# Reshaping a nanobody against a SPOR domain

Our target, from a SPOR domain-containing protein of Brevundimonas: PAREPARTAARAPAGRWAVQVGAFRDEKVANDWLTELNRRFRTQFAAAERNVQTAGDWYRSRFTGLTETGAKSACEALAERRVTCMVIGPD

Our starting nanobody: QVQLVESGGGLVQPRGSLRLSCAASGFTLSSNEVSWYRQAPGKEREMVSTIVTGLGYTNYSDSVKGRFTISRDNAKNTVYLHMNSLKPEDTAVYYCNAPFFPHEPWGQGTQVTVSS

Folding the sequences together gives this model.
Amino acid sequence: PAREPARTAARAPAGRWAVQVGAFRDEKVANDWLTELNRRFRTQFAAAERNVQTAGDWYRSRFTGLTETGAKSACEALAERRVTCMVIGPD
Amino acid sequence: QVQLVESGGGLVQPRGSLRLSCAASGFTLSSNEVSWYRQAPGKEREMVSTIVTGLGYTNYSDSVKGRFTISRDNAKNTVYLHMNSLKPEDTAVYYCNAPFFPHEPWGQGTQVTVSS
Repeated sequence: PAREPARTAARAPAGRWAVQVGAFRDEKVANDWLTELNRRFRTQFAAAERNVQTAGDWYRSRFTGLTETGAKSACEALAERRVTCMVIGPD
Repeated sequence: QVQLVESGGGLVQPRGSLRLSCAASGFTLSSNEVSWYRQAPGKEREMVSTIVTGLGYTNYSDSVKGRFTISRDNAKNTVYLHMNSLKPEDTAVYYCNAPFFPHEPWGQGTQVTVSS
């Protein structure tokens, strides 16, 4: 029987850092913002997951799964374009 | 200090125009739902218009559609409400609100009075 080639499901080293790039009262808007920023900043977010975190009446737009360096450099890049970005450490 | 300051209100004749300003300080209006509300004496506050600053989405209440336009100026960190064809029933204190987690800043309001 043919041997299946070695394959890993693991991503590149997963980080536990995130960035929050917006907070909205509308979930669709929160998702649309993540989609737009993922397109505009593909290099910074290529390895990130997109998550909308619900907190009370808020839908918070986050890129998760980043390293510490990745999160900080992503927020530096967003700041150059006047886009709000907050680094979130592991909890 | 996260702050919103409304300005541009005043007394105007019917069918007149005004431009209200909502200037933000302490944060950048890049990814906010910025809304104008108004409250006339003895009435509940009502939504007038909303803009999603990062995406440019706009929405208007039925009572102002076609007469009011919401816009933004990124360089001035300001959202505007352009009010045309004003009516006496538009008389109210106008407030802007730009939720920015965990803050929910409101401005102090600006009075718009449309004389009859």

The site takes in a target helix bearing V29, D32, W33 and E36, strand residues including F24, W58 and R60, and loops carrying R25 and T84. The nanobody meets it with all three binding loops, CDR1 to CDR3.

Every structure and every effect on binding here is a computer's prediction, not a measurement. Numbering runs sequentially along each chain, without an antibody scheme, and mutations are always in the binder. Each variant is built on, and compared with, the incumbent, our best design so far.

## Y57M and P99K

We begin with Y to M at position 57 and P to K at position 99. The tyrosine touches target V29 and hydrogen-bonds to D32; the proline rests on target W58. The predicted binding verdict is unfavorable. The variant cannot be placed reliably, so we can't apportion blame.

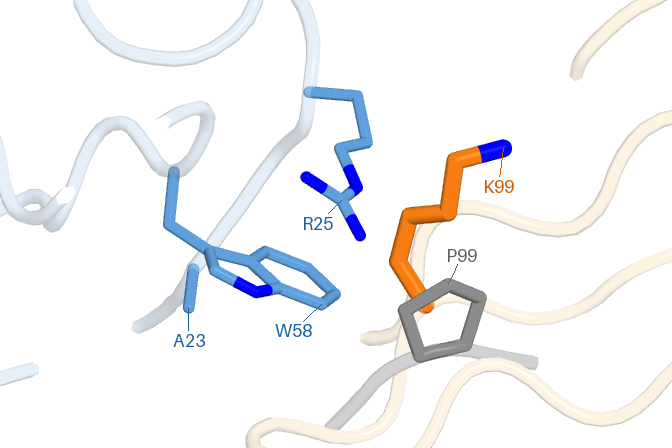
P99K near target R25 and W58, with the old side chain gray, the new one orange and target residues blue. In every panel, a dashed line is a polar contact in that particular model; only those that persist from model to model count as bonds in the text.

## G54W

Next is G to W at position 54, a CDR2 glycine that grazes target W33. This mutation is predicted to impair binding severely. No dependable pose emerges; perhaps the loop needs glycine's unusual backbone freedom.

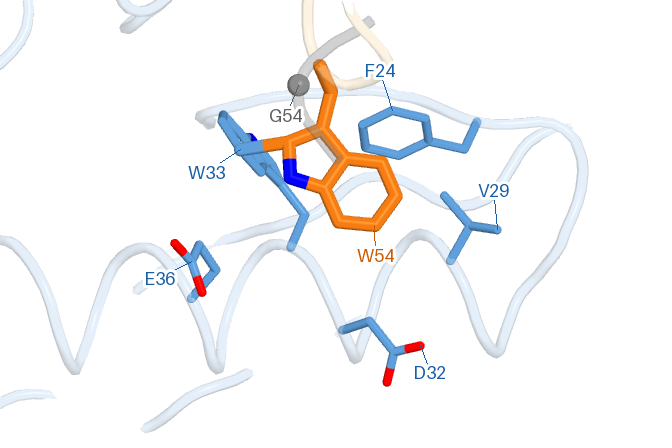
G54W beside target D32, W33 and E36.

## P99I and P102F

In CDR3, take P to I at position 99 and P to F at position 102. The first proline contacts target W58; the second has no steady partner. What this pair does, in the model, is boost binding, and it becomes the incumbent.

I99 spreads across target A23, F24, R25 and W58, while F102 reaches R60, M86 and I88. Binder F101 shifts from target R60 to Q20, T84 and C85. Broader nonpolar contact probably helps, though we can't credit either mutation alone.

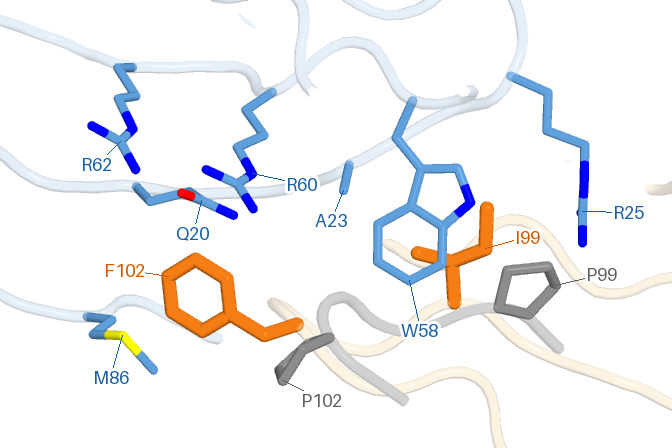
P99I and P102F with target A23, R25, W58, R60 and M86.

## S30Y and N97E

Now S to Y at position 30, and N to E at position 97. These residues hydrogen-bond to the target's R82 backbone and R25, respectively. Modelled in complex, the variant seems a weaker binder.

Y30 meets target W33, V83 and R40, and E97 forms a salt bridge with R25. But binder I99 loses target F24 and R25, which may outweigh those additions.

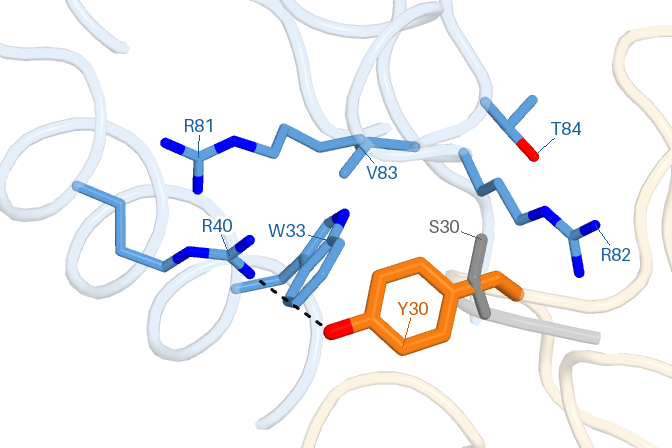
S30Y among target W33, R40, R82 and V83.

## I99G and E104D

Consider I to G at position 99, with E to D at position 104. The isoleucine covers target A23 through R25 and W58; the glutamate salt-bridges R25 and touches W58. This variant is expected to fall far short of the incumbent.

G99 only brushes the target, and D104 has no lasting contact. Likely, glycine leaves a gap and the shorter acid cannot reach.

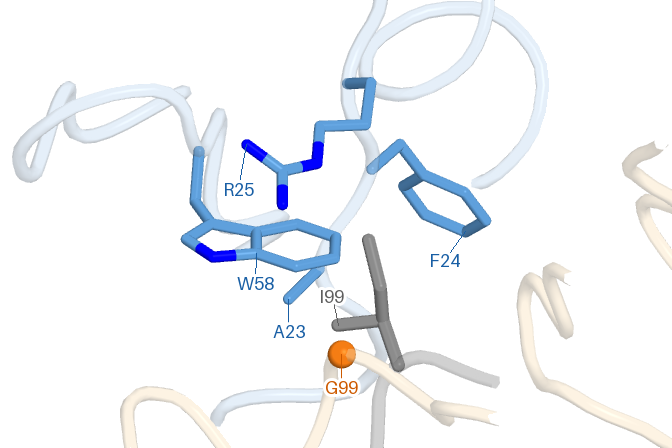
I99G facing target A23, F24, R25 and W58.

## L55N and Y57H

In CDR2 we try L to N at position 55 and Y to H at position 57. The leucine lies against target D32, W33 and E36, the tyrosine against V29 and D32. The computed verdict is strongly unfavorable. The pose is uncertain, but losing nonpolar cover for the helix is a plausible cause.

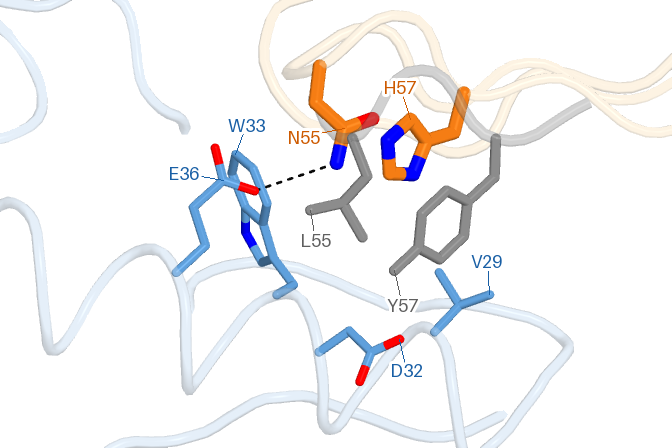
L55N and Y57H along target V29, D32, W33 and E36.

## H103K and E104D

Here we pair H to K at position 103 with E to D at position 104. The histidine skims target W58, and the glutamate holds R25. Together they are predicted to impair binding.

Neither replacement keeps a steady contact, and binder I99 slips off target F24 and R25. Negative charge alone apparently isn't enough at 104.

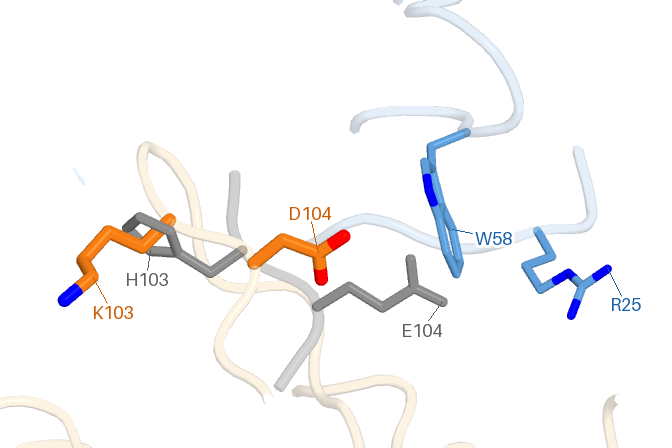
H103K and E104D near target R25 and W58.

## N32L

Turn to CDR1 and N to L at position 32, where asparagine hardly meets target F24. What this does is boost predicted binding, so we carry it forward.

L32 settles against target T84, and binder S31 gains contact with target V83 and a hydrogen bond to the T84 backbone. Leucine, similar in size but nonpolar, seems to seat the loop better.

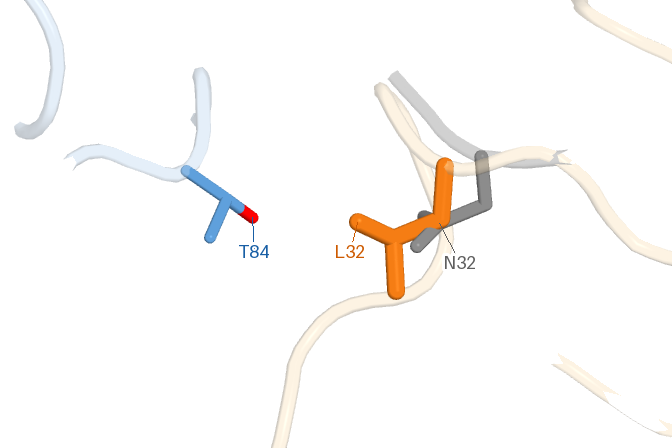
N32L beside target T84.

## E33K and E104T

Take E to K at position 33 and E to T at position 104. Both glutamates form salt bridges with target R25. In the model, this looks like a much weaker binder. There is no trustworthy pose, but replacing the arginine's acidic partners, one with a like charge, probably hurts.

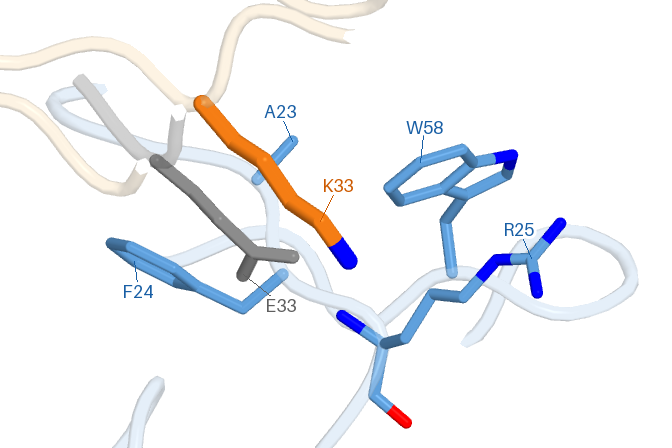
E33K near target F24 and R25.

## G54S and F102L

Next come G to S at position 54 and F to L at position 102. The glycine grazes target W33 and E36; the phenylalanine contacts R60 and M86. We expect this variant to fall well below the incumbent. It finds no convincing placement. Even a small side chain may disturb position 54, although the second mutation clouds that inference.

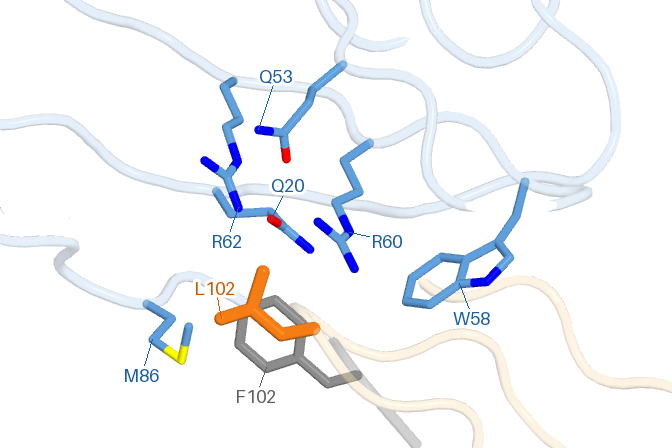
F102L near target R60 and M86.

## V52Y and E104W

Now V to Y at position 52, which contacts target F24 and V29, and E to W at position 104, the partner of target R25 and W58. The predicted verdict is unfavorable.

Y52 keeps the same neighbors, but W104 finds no steady ones, and binder N97 loses its hydrogen bond to target R25. Weakened pairing with that arginine is a likely cost.

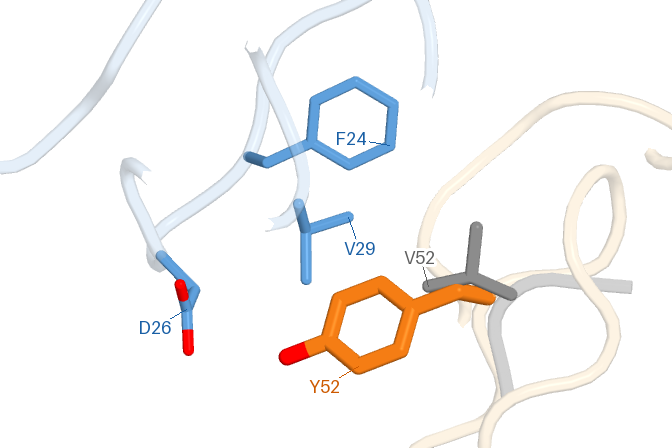
V52Y by target F24, D26 and V29.

## I99T and E104Y

We try I to T at position 99 and E to Y at position 104, both in contact with target R25 and W58. The model suggests this impairs binding.

T99 retains only target W58, and Y104 makes no stable contact. Binder F100 gains target Q20 and V21, apparently too little to offset the lost packing and salt bridge.

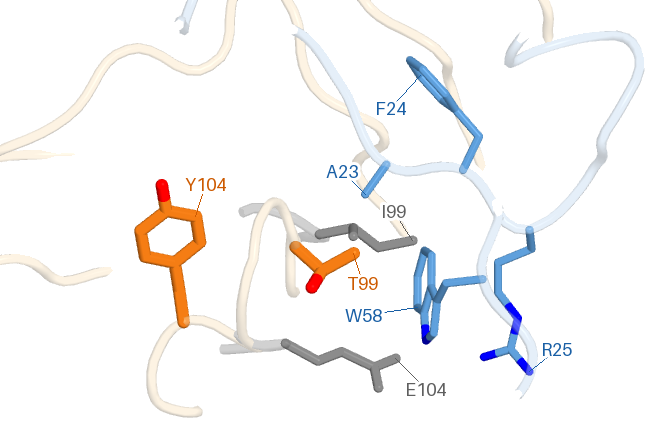
I99T and E104Y around target R25 and W58.

## S31T and L32N

Consider S to T at position 31 and L to N at position 32. The serine touches target W33 and V83 and hydrogen-bonds to T84, where the leucine also rests. The pair reduces predicted binding.

T31 loses target V83 and the bond to the T84 backbone, while N32 scarcely reaches T84. Given leucine's earlier benefit, its removal is the likelier cause.

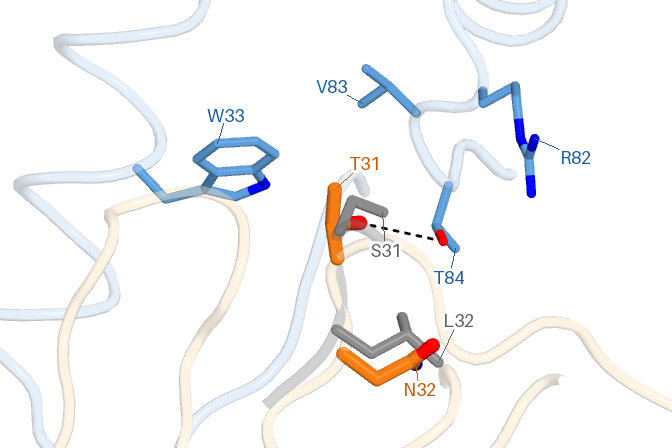
S31T and L32N with target W33, V83 and T84.

## G54I

This time it is G to I at position 54, lightly touching target W33 and E36. As modelled, the variant seems a weaker binder.

I54 does engage target W33, but binder V52 loses target V29, and binder Y57 loses its bond to target D32. The side chain appears to unsettle the surrounding loop.

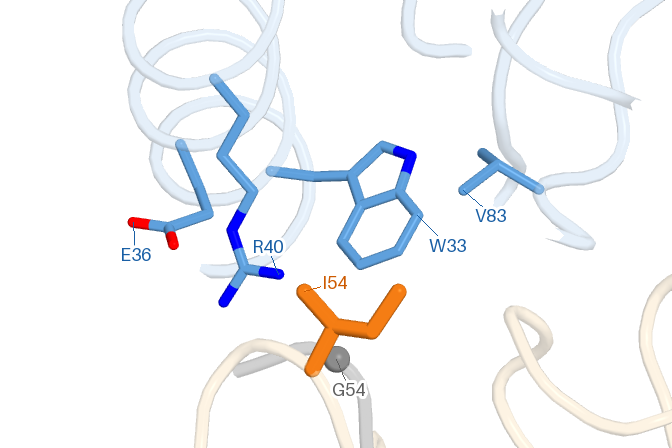
G54I near target W33 and E36.

## S31T and T53I

Take S to T at position 31, against target W33, V83 and T84, with T to I at position 53, which has no steady target contact. This variant is expected to surpass the incumbent, and replaces it.

With binder L32 present, T31 keeps serine's contacts, and binder E33 regains packing against target R25. I53 stays clear of the target. These contacts don't really explain the gain or say which mutation supplies it.

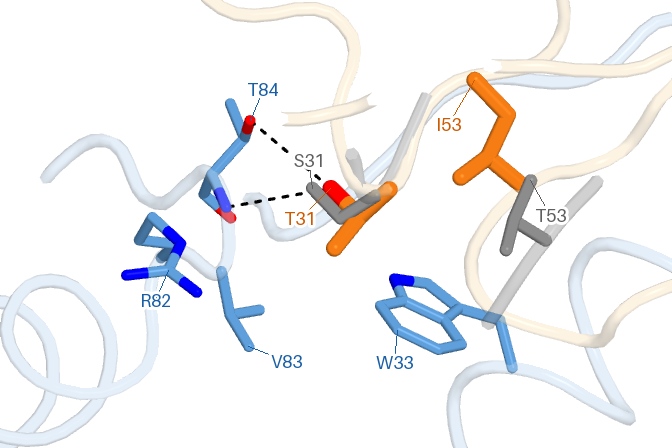
S31T and T53I, with target W33, R82, V83 and T84.

## F102K and H103M

Next, F to K at position 102, resting on target R60 and M86, and H to M at position 103, skimming target W58. The computed verdict is about neutral, so the incumbent stays.

Both replacements make only glancing contact, and binder F101 loses a backbone hydrogen bond to target Q20. The ring at 102 therefore seems dispensable here.

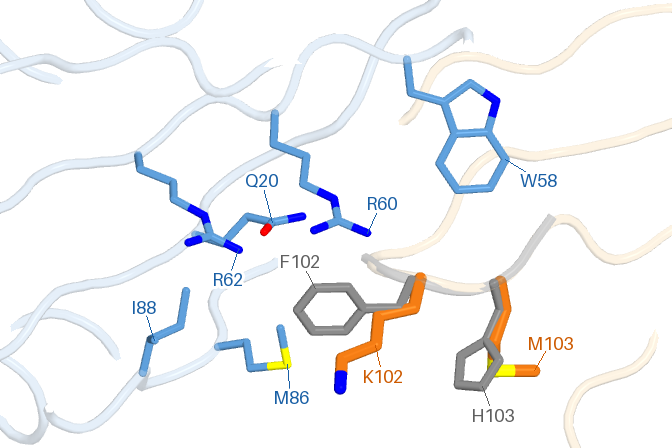
F102K and H103M near target W58, R60 and M86.

## L55R

Now L to R at position 55, which lies across target D32, W33 and E36. This is predicted to impair binding sharply, leaving no reliable pose. Despite the nearby acids, the spot seems to favor nonpolar packing, consistent with the asparagine variant.

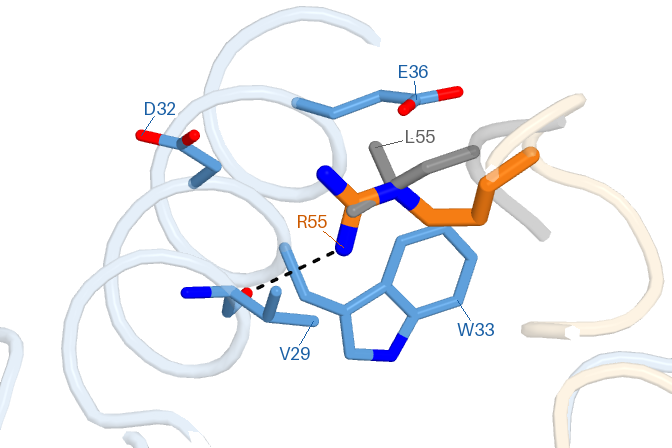
L55R facing target D32, W33 and E36.

## T31M and E33Y

Here are T to M at position 31 and E to Y at position 33. The threonine hydrogen-bonds to target T84, the glutamate to the backbone of target R25. What they do, computationally, is greatly reduce binding. Without a credible pose, we can only suspect lost hydrogen bonds and crowding.

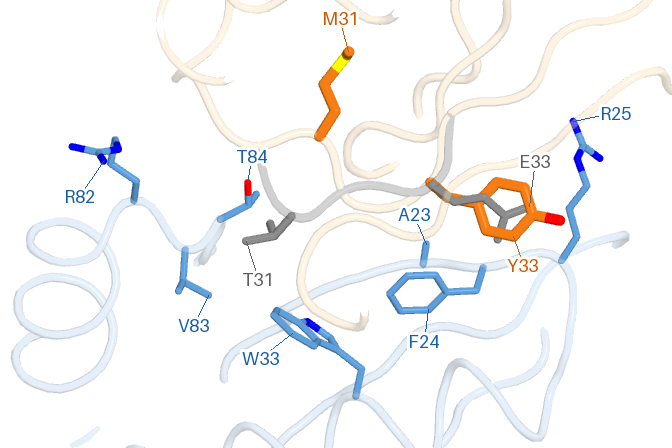
T31M and E33Y, overlaid on the earlier design's pose, near target F24, R25, W33 and T84.

## What this target wants

The best design carries S31T, N32L, T53I, P99I and P102F, and is predicted to bind far better than the start, with a confidently modelled interface.

Its sequence: QVQLVESGGGLVQPRGSLRLSCAASGFTLSTLEVSWYRQAPGKEREMVSTIVIGLGYTNYSDSVKGRFTISRDNAKNTVYLHMNSLKPEDTAVYYCNAIFFFHEPWGQGTQVTVSS

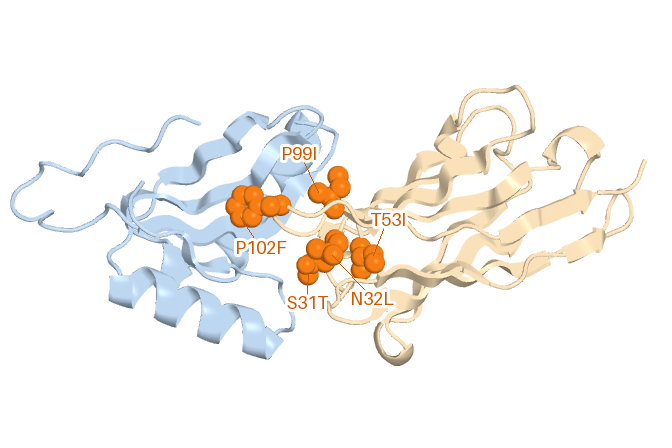
The final complex, with the target pale blue, the binder pale orange and mutated side chains as orange spheres.

The predictions favor nonpolar side chains at binder positions 32, 55 and 99: leucine against target T84, leucine across the helix, and isoleucine between target F24 and W58. Binder V52, Y57, F100 and F101 extend that packing, while position 102 appears more forgiving.

They also favor a small hydroxyl-bearing residue at 31, bonding to target T84, and glutamates at 33 and 104 beside target R25, though these were only changed alongside other positions. They argue against replacing glycine 54, putting polar or charged residues at 55, shrinking 99, or gaining a contact at the expense of its neighbors.